The target is ferrous iron transport protein A from Bacteroidota.

Target sequence: MTTLDQLRPGDTRTITNLRSSDLTIKLLEMGLLPGKAVQFNFKAPLGCPISVQISGYSLSLRIDEARLIEVA

Starting minibinder sequence: GEEEALRALREVAREIAAKHGLEIESEQPLDLGDDYVLFTVLKDKNGKVYRASLYFDKKTRIIRLRSPDEPLSEPYEVRVQ

The two are predicted to dock like this:
Amino acid sequence: MTTLDQLRPGDTRTITNLRSSDLTIKLLEMGLLPGKAVQFNFKAPLGCPISVQISGYSLSLRIDEARLIEVA
Amino acid sequence: GEEEALRALREVAREIAAKHGLEIESEQPLDLGDDYVLFTVLKDKNGKVYRASLYFDKKTRIIRLRSPDEPLSEPYEVRVQ
């Protein structure tokens, strides 16, 4: 099981599932949907925020948000 | 039930897409207990991305739109019969 926070710059994976959380609806509303390809851009030196590319736009995620996003 | 609600949500999503000249690229349904929700990603002819979430209230049978993206951020509601 791999989550988005575990990727390295340049990795591209497909979102398979979002773990249940009070944050999950926010992430889905931001367009982080199962089946979408996501590319890891970078993680800030202190581990947060994490920048990803999806559907032609970039998102900044907290590490606790990125940990909810399962990828393959 | 859920199947009926999802059909209504998808039909409303198509109506909103048509109204704004958008195409639905991705959809994800979810049951939130009080609501059924359809999360969507849409694009215009230039490839600009729009996000729209449609909430079907199980008690009232009202579908309401929520979006961070103009012009989809304007209030939109419809009652399902």

All structures and outcomes here are computed predictions, untested by experiment.

Would the complex be more or less stable with the binder substitutions Leu30 to Trp and Val49 to Gln? Leu30 grazes target Leu28, and Val49 rests against target Tyr57. It is predicted to be less stable, so the starting sequence remains the working design. The variant finds no reliable placement, perhaps because tryptophan is too bulky or polar glutamine suits the aromatic ring poorly.

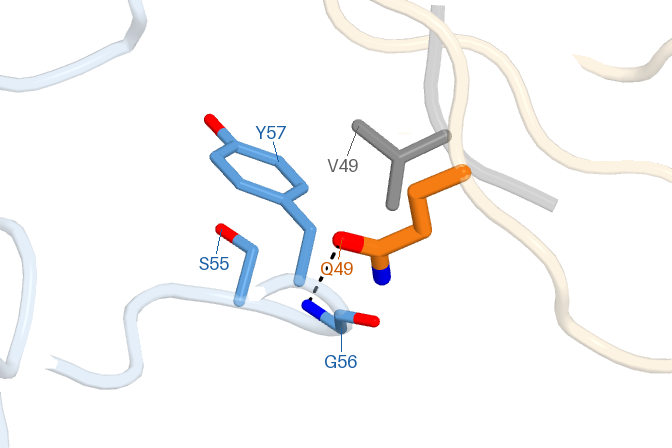
Binder Val49 to Gln near target Ser55, Gly56 and Tyr57, with the old side chain gray, the new one orange and target residues blue. Each close-up shows one of several predicted models, with close polar atoms joined by dashes; the discussion ignores those that don't recur across predictions.

Are Gln28 to Tyr and Leu32 to Arg in the binder expected to enhance or reduce affinity? Gln28 lies against target Leu33 and Pro34, and Leu32 against target Ile25. They are expected to do neither, and are not kept. In a shifted pose, tyrosine hydrogen-bonds to target Asn17 and the Leu18 backbone, while arginine only brushes Ile25. Both polar links to target Lys36 disappear, so gains and losses may cancel.

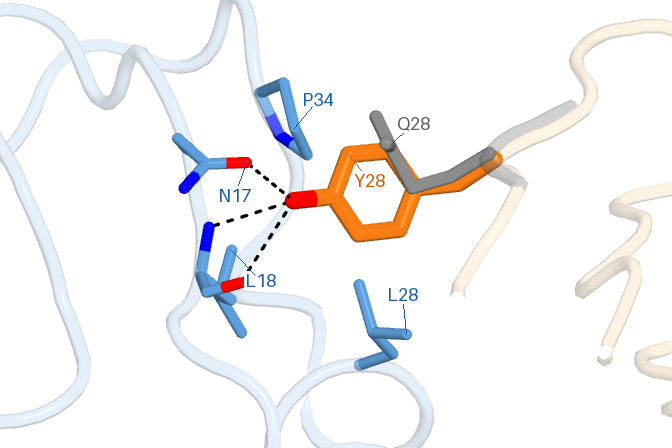
Binder Gln28 to Tyr with target Asn17, Leu18, Leu28 and Pro34.

What effect do binder Glu25 to Asp and Phe39 to Asp have on affinity? Glu25 forms a salt bridge with target Lys36, and Phe39 covers target Ile25, Leu28 and Glu29. Predicted affinity falls sharply, and the pair is dropped. No dependable pose emerges. A plausible cause is replacing a hydrophobic ring with a negative charge beside Glu29.

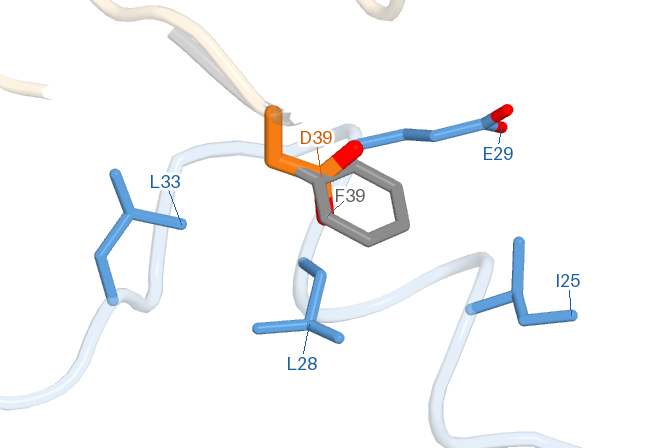
Binder Phe39 to Asp with target Ile25, Leu28, Glu29 and Leu33.

How well does the binder recognise the target with Gln28 to Trp and Ser53 to Tyr? Gln28 touches target Leu33 and Pro34, while Ser53 just reaches target Glu29. Modelled recognition suffers greatly, and the working design stands. The binder's placement becomes uncertain, possibly because the added rings crowd the interface.

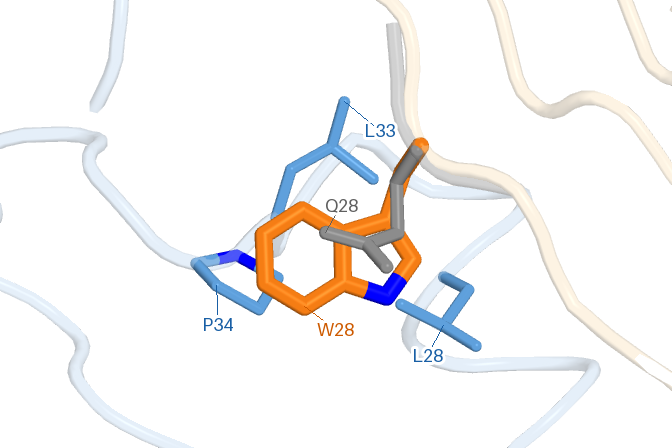
Binder Gln28 to Trp with target Leu28, Leu33 and Pro34.

If Leu32 to Arg and Ile62 to Thr went into the binder, would the complex gain or lose stability? Leu32 contacts target Ile25, whereas Ile62 has no lasting partner on the target. Predicted stability drops, and neither is retained. There is no trustworthy pose to explain why, although threonine might weaken the binder's own packing.

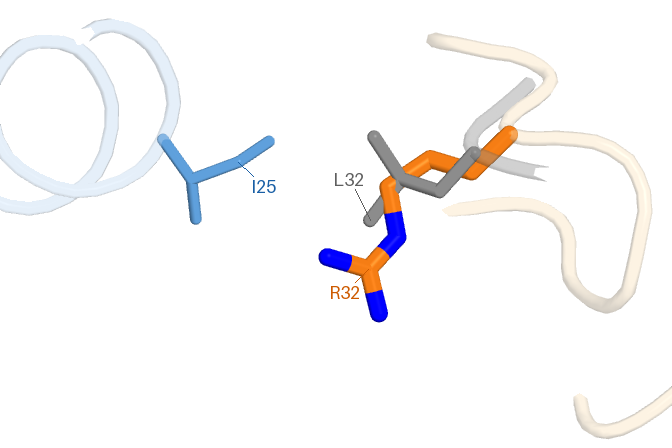
Binder Leu32 to Arg beside target Ile25.

Should binder Leu30 to Phe, Val49 to Arg and Arg51 to Leu raise or lower affinity? Leu30 skims target Leu28, Val49 meets target Tyr57, and Arg51 lies along target Met30 and Gly31. They are expected to lower it greatly, and are discarded. The variant has no settled pose. Changing two neighbours on the third strand may spoil its fit, but no single substitution can be blamed.

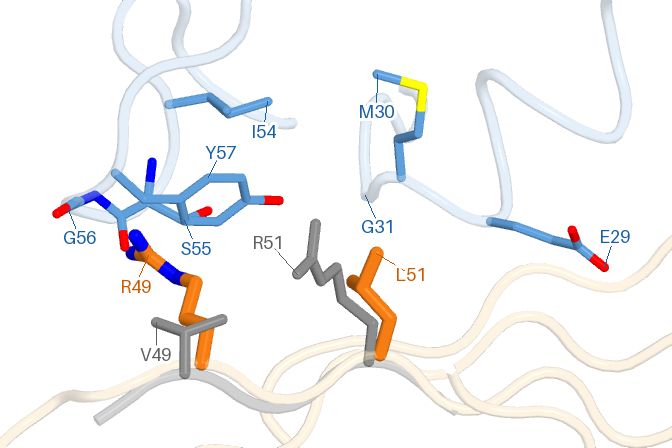
Binder Arg51 to Leu and Val49 to Arg with target Met30, Gly31, Tyr57 and nearby residues.

What happens to affinity with binder Ser26 to Arg and Phe39 to Trp? Ser26 hydrogen-bonds to target Lys36, and Phe39 sits on the target helix at Ile25, Leu28 and Glu29. Computed affinity decreases steeply, so the working design is unchanged. No convincing arrangement appears. Arginine may repel the lysine, and tryptophan may overfill the space against the helix.

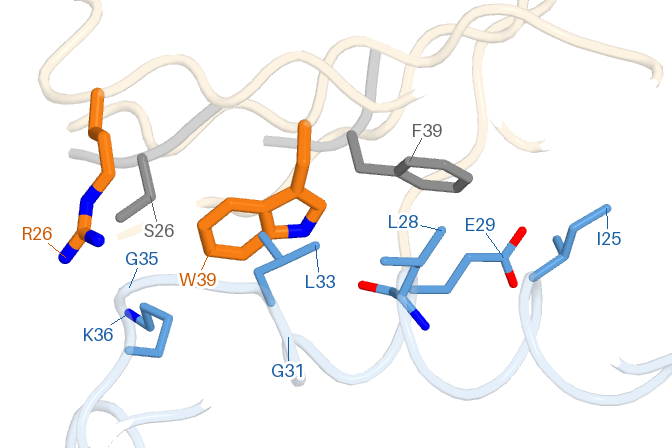
Binder Phe39 to Trp and Ser26 to Arg with target Ile25, Leu28, Glu29 and Lys36.

How is recognition affected by binder Ser26 to Ala and Tyr55 to Phe? The old residues hydrogen-bond to target Lys36 and Glu29, respectively. Predicted recognition looks essentially the same, and the variant is set aside. The pose moves and both bonds vanish, as does the Lys36 salt bridge. New packing may compensate, including Phe55 against target Ile25 and binder Leu30 against target Thr24 and Leu28.

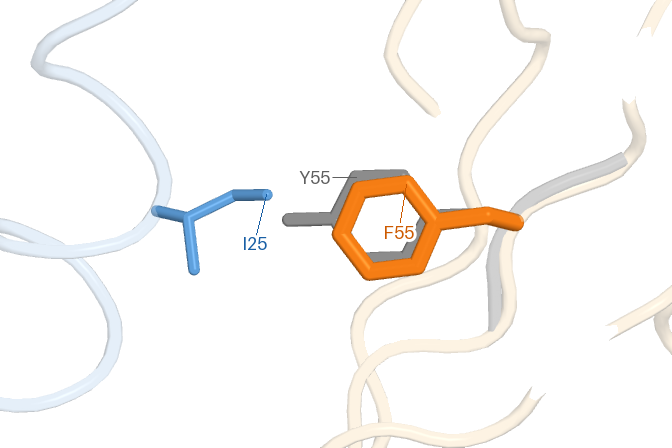
Binder Tyr55 to Phe beside target Ile25.

Would binder Gln28 to Arg and Ser53 to Met make the complex more or less stable? Gln28 leans on target Leu33 and Pro34, and Ser53 lightly touches target Glu29. It is modelled as far less stable, and both are dropped. The pose is unresolved. Both variants that enlarge Ser53 fare badly, suggesting little room there, though each also alters binder position 28.

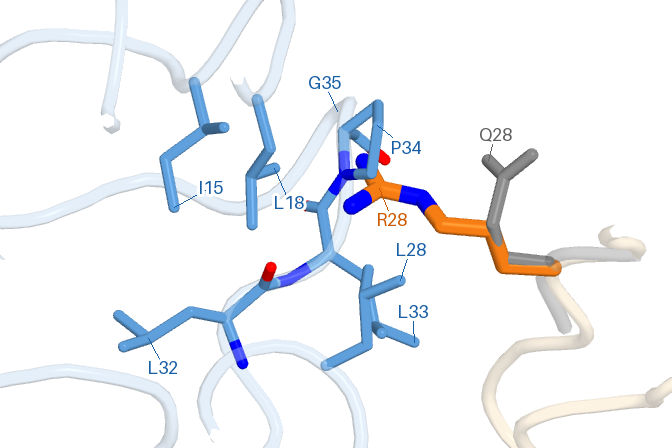
Binder Gln28 to Arg with target Leu28, Leu33, Pro34 and surrounding residues.

Are binder Phe39 to Tyr and Tyr55 to Phe likely to enhance or reduce affinity? Phe39 presses on the target helix, where Tyr55 hydrogen-bonds to target Glu29. A large reduction is expected, and the working design stays. No clear binding mode survives. Since Phe55 is tolerated alongside Ala26, suspicion falls on burying a hydroxyl at binder position 39, although that substitution is not tested alone.

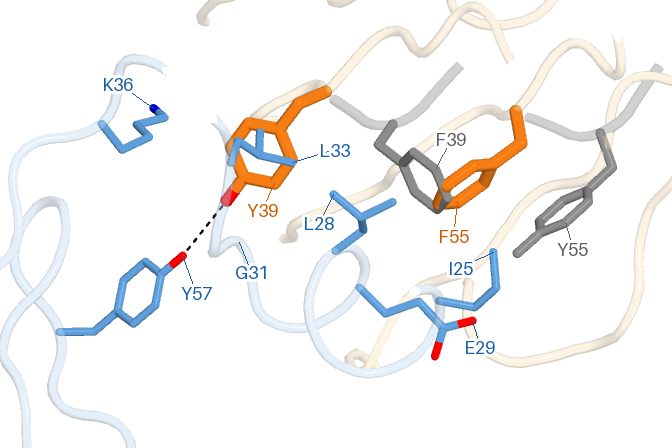
Binder Phe39 to Tyr and Tyr55 to Phe with target Ile25, Leu28, Glu29 and Leu33.

How does affinity respond to binder Gln28 to Tyr and Val41 to Ile? Both old residues contact target Leu33, and Gln28 also meets target Pro34. Predicted affinity increases, and this variant becomes the working design. Tyr28 rests on Pro34 and Ile41 on Leu33. The binder shifts, bringing its Phe39 onto Leu33 and its Leu30 onto target Thr24 and Ile25, while losing its links to target Lys36. Fuller hydrophobic packing probably outweighs that loss.

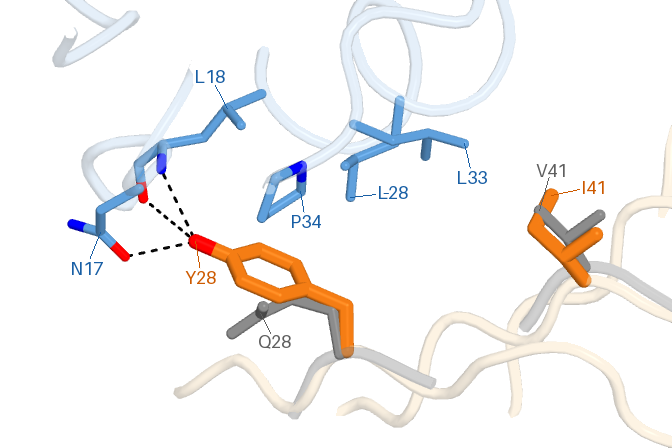
Binder Gln28 to Tyr and Val41 to Ile with target Leu28, Leu33 and Pro34.

What do binder Glu25 to Asp and Tyr28 to Met mean for recognition? Glu25 now lacks a consistent target contact, and Tyr28 sits on target Pro34. Modelled recognition improves, and both are carried forward. The pose moves again, with Asp25 forming a salt bridge to target Lys36 and Met28 touching target Leu28 and Pro34. Binder Ser26 also regains its hydrogen bond to Lys36. The shorter acid and flexible methionine may let polar and hydrophobic contacts coexist.

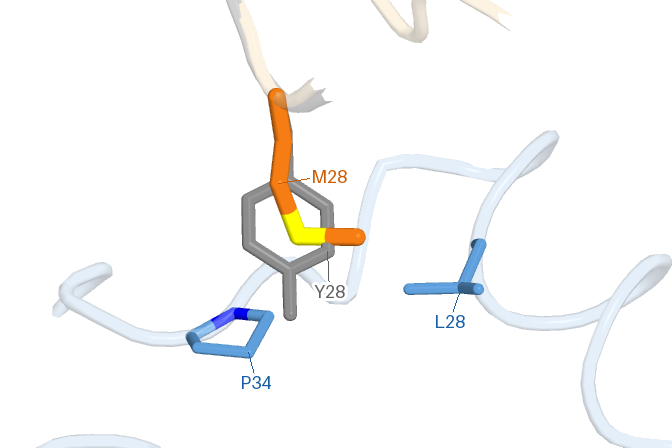
Binder Tyr28 to Met with target Leu28 and Pro34.

Is the complex more or less stable with binder Asp25 to Thr and Ile41 to Leu? Asp25 pairs with target Lys36, and Ile41 touches target Leu33. It is predicted to be much less stable, so neither is adopted. Leu41 still reaches Leu33, but the binder shifts and loses both links to Lys36. The missing charge may matter, as may leucine's different branching.

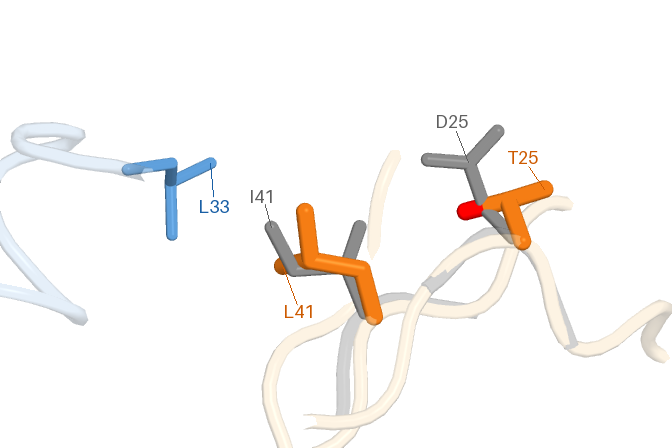
Binder Ile41 to Leu and Asp25 to Thr, shown with target Leu33.

Would you expect binder Met28 to Tyr and Leu32 to Arg to enhance or reduce affinity? Met28 contacts target Leu28 and Pro34, and Leu32 contacts target Ile25. They are expected to enhance it, and join the working design. Tyr28 keeps methionine's partners and adds target Leu33, while Arg32 lies against Ile25. The same two residues bring no gain in the starting sequence. Here the links to target Lys36 survive, which may explain the difference.

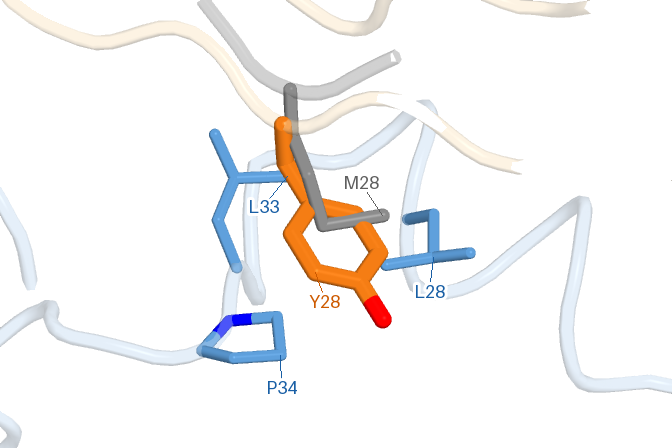
Binder Met28 to Tyr with target Leu28, Leu33 and Pro34.

What is the effect on affinity of binder Asp31 to Pro, Arg66 to Lys and Pro75 to Lys? Only Arg66 steadily engages the target, through a salt bridge to its Glu29. Computed affinity increases, and all three are kept. Lys66 preserves the bridge and also nestles against Glu29, while binder Phe39 leaves target Ile25. Lysine may fit more closely, but Pro31 and Lys75, which make no lasting target contact, could help indirectly.

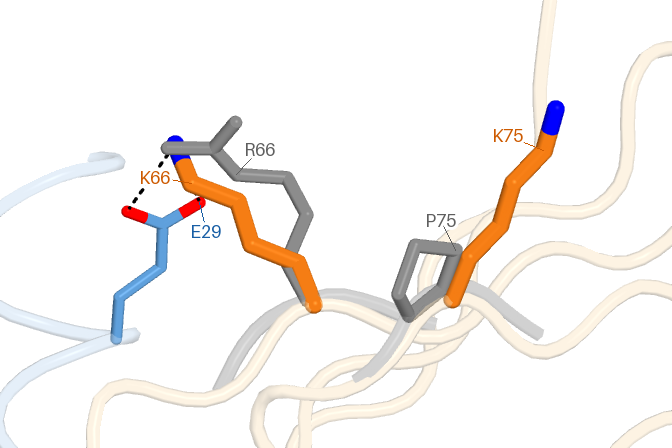
Binder Arg66 to Lys and Pro75 to Lys, shown with target Glu29.

How does recognition fare with binder Arg32 to Pro and Val49 to Leu? Arg32 touches target Ile25, and Val49 fits against target Ser55 and Tyr57. Predicted recognition suffers badly, and the pair is rejected. The binder cannot be placed reliably. Proline may distort its loop, or leucine may be too long for valine's space.

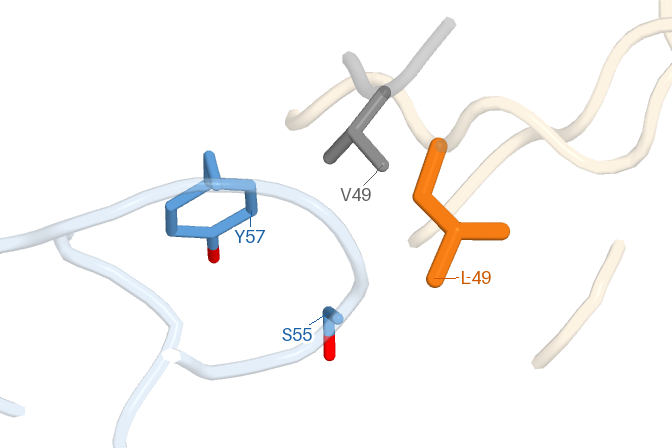
Binder Val49 to Leu with target Ser55 and Tyr57.

The best design overall carries Glu25 to Asp, Gln28 to Tyr, Asp31 to Pro, Leu32 to Arg, Val41 to Ile, Arg66 to Lys and Pro75 to Lys. It is predicted to bind far better than the start, with a confidently modelled interface.

Final sequence: GEEEALRALREVAREIAAKHGLEIDSEYPLPRGDDYVLFTILKDKNGKVYRASLYFDKKTRIIRLKSPDEPLSEKYEVRVQ

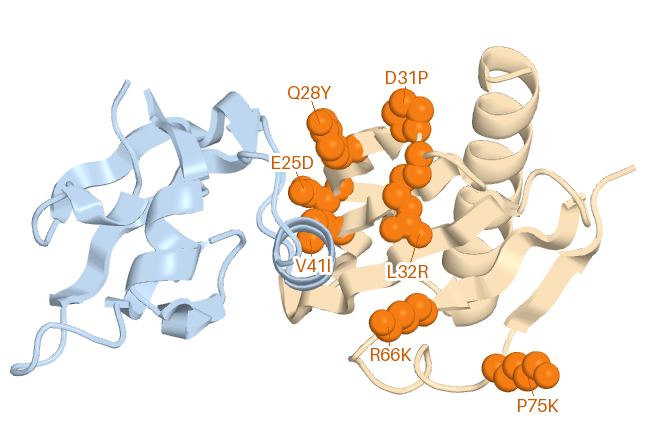
The final complex, with the target pale blue, the binder pale orange and side chains that differ from the start as orange spheres.

The predictions favor a hydrophobic centre of binder Tyr28, Phe39 and Ile41 over target Leu28, Leu33 and Pro34. Polar partners flank it: binder Asp25 and Ser26 hold target Lys36, while binder Tyr55 and Lys66 hold target Glu29. At the edges, the binder's long Arg32 lies on target Ile25, its Arg51 on target Met30, Gly31 and Tyr57, and its compact Val49 on target Ser55 and Tyr57.

On the binder, the predictions disfavor charge, a hydroxyl or extra bulk at position 39, larger residues at 49 and 53, proline at 32, and Thr25 combined with Leu41. Every variant changes several residues at once, so these preferences are inferred from combinations.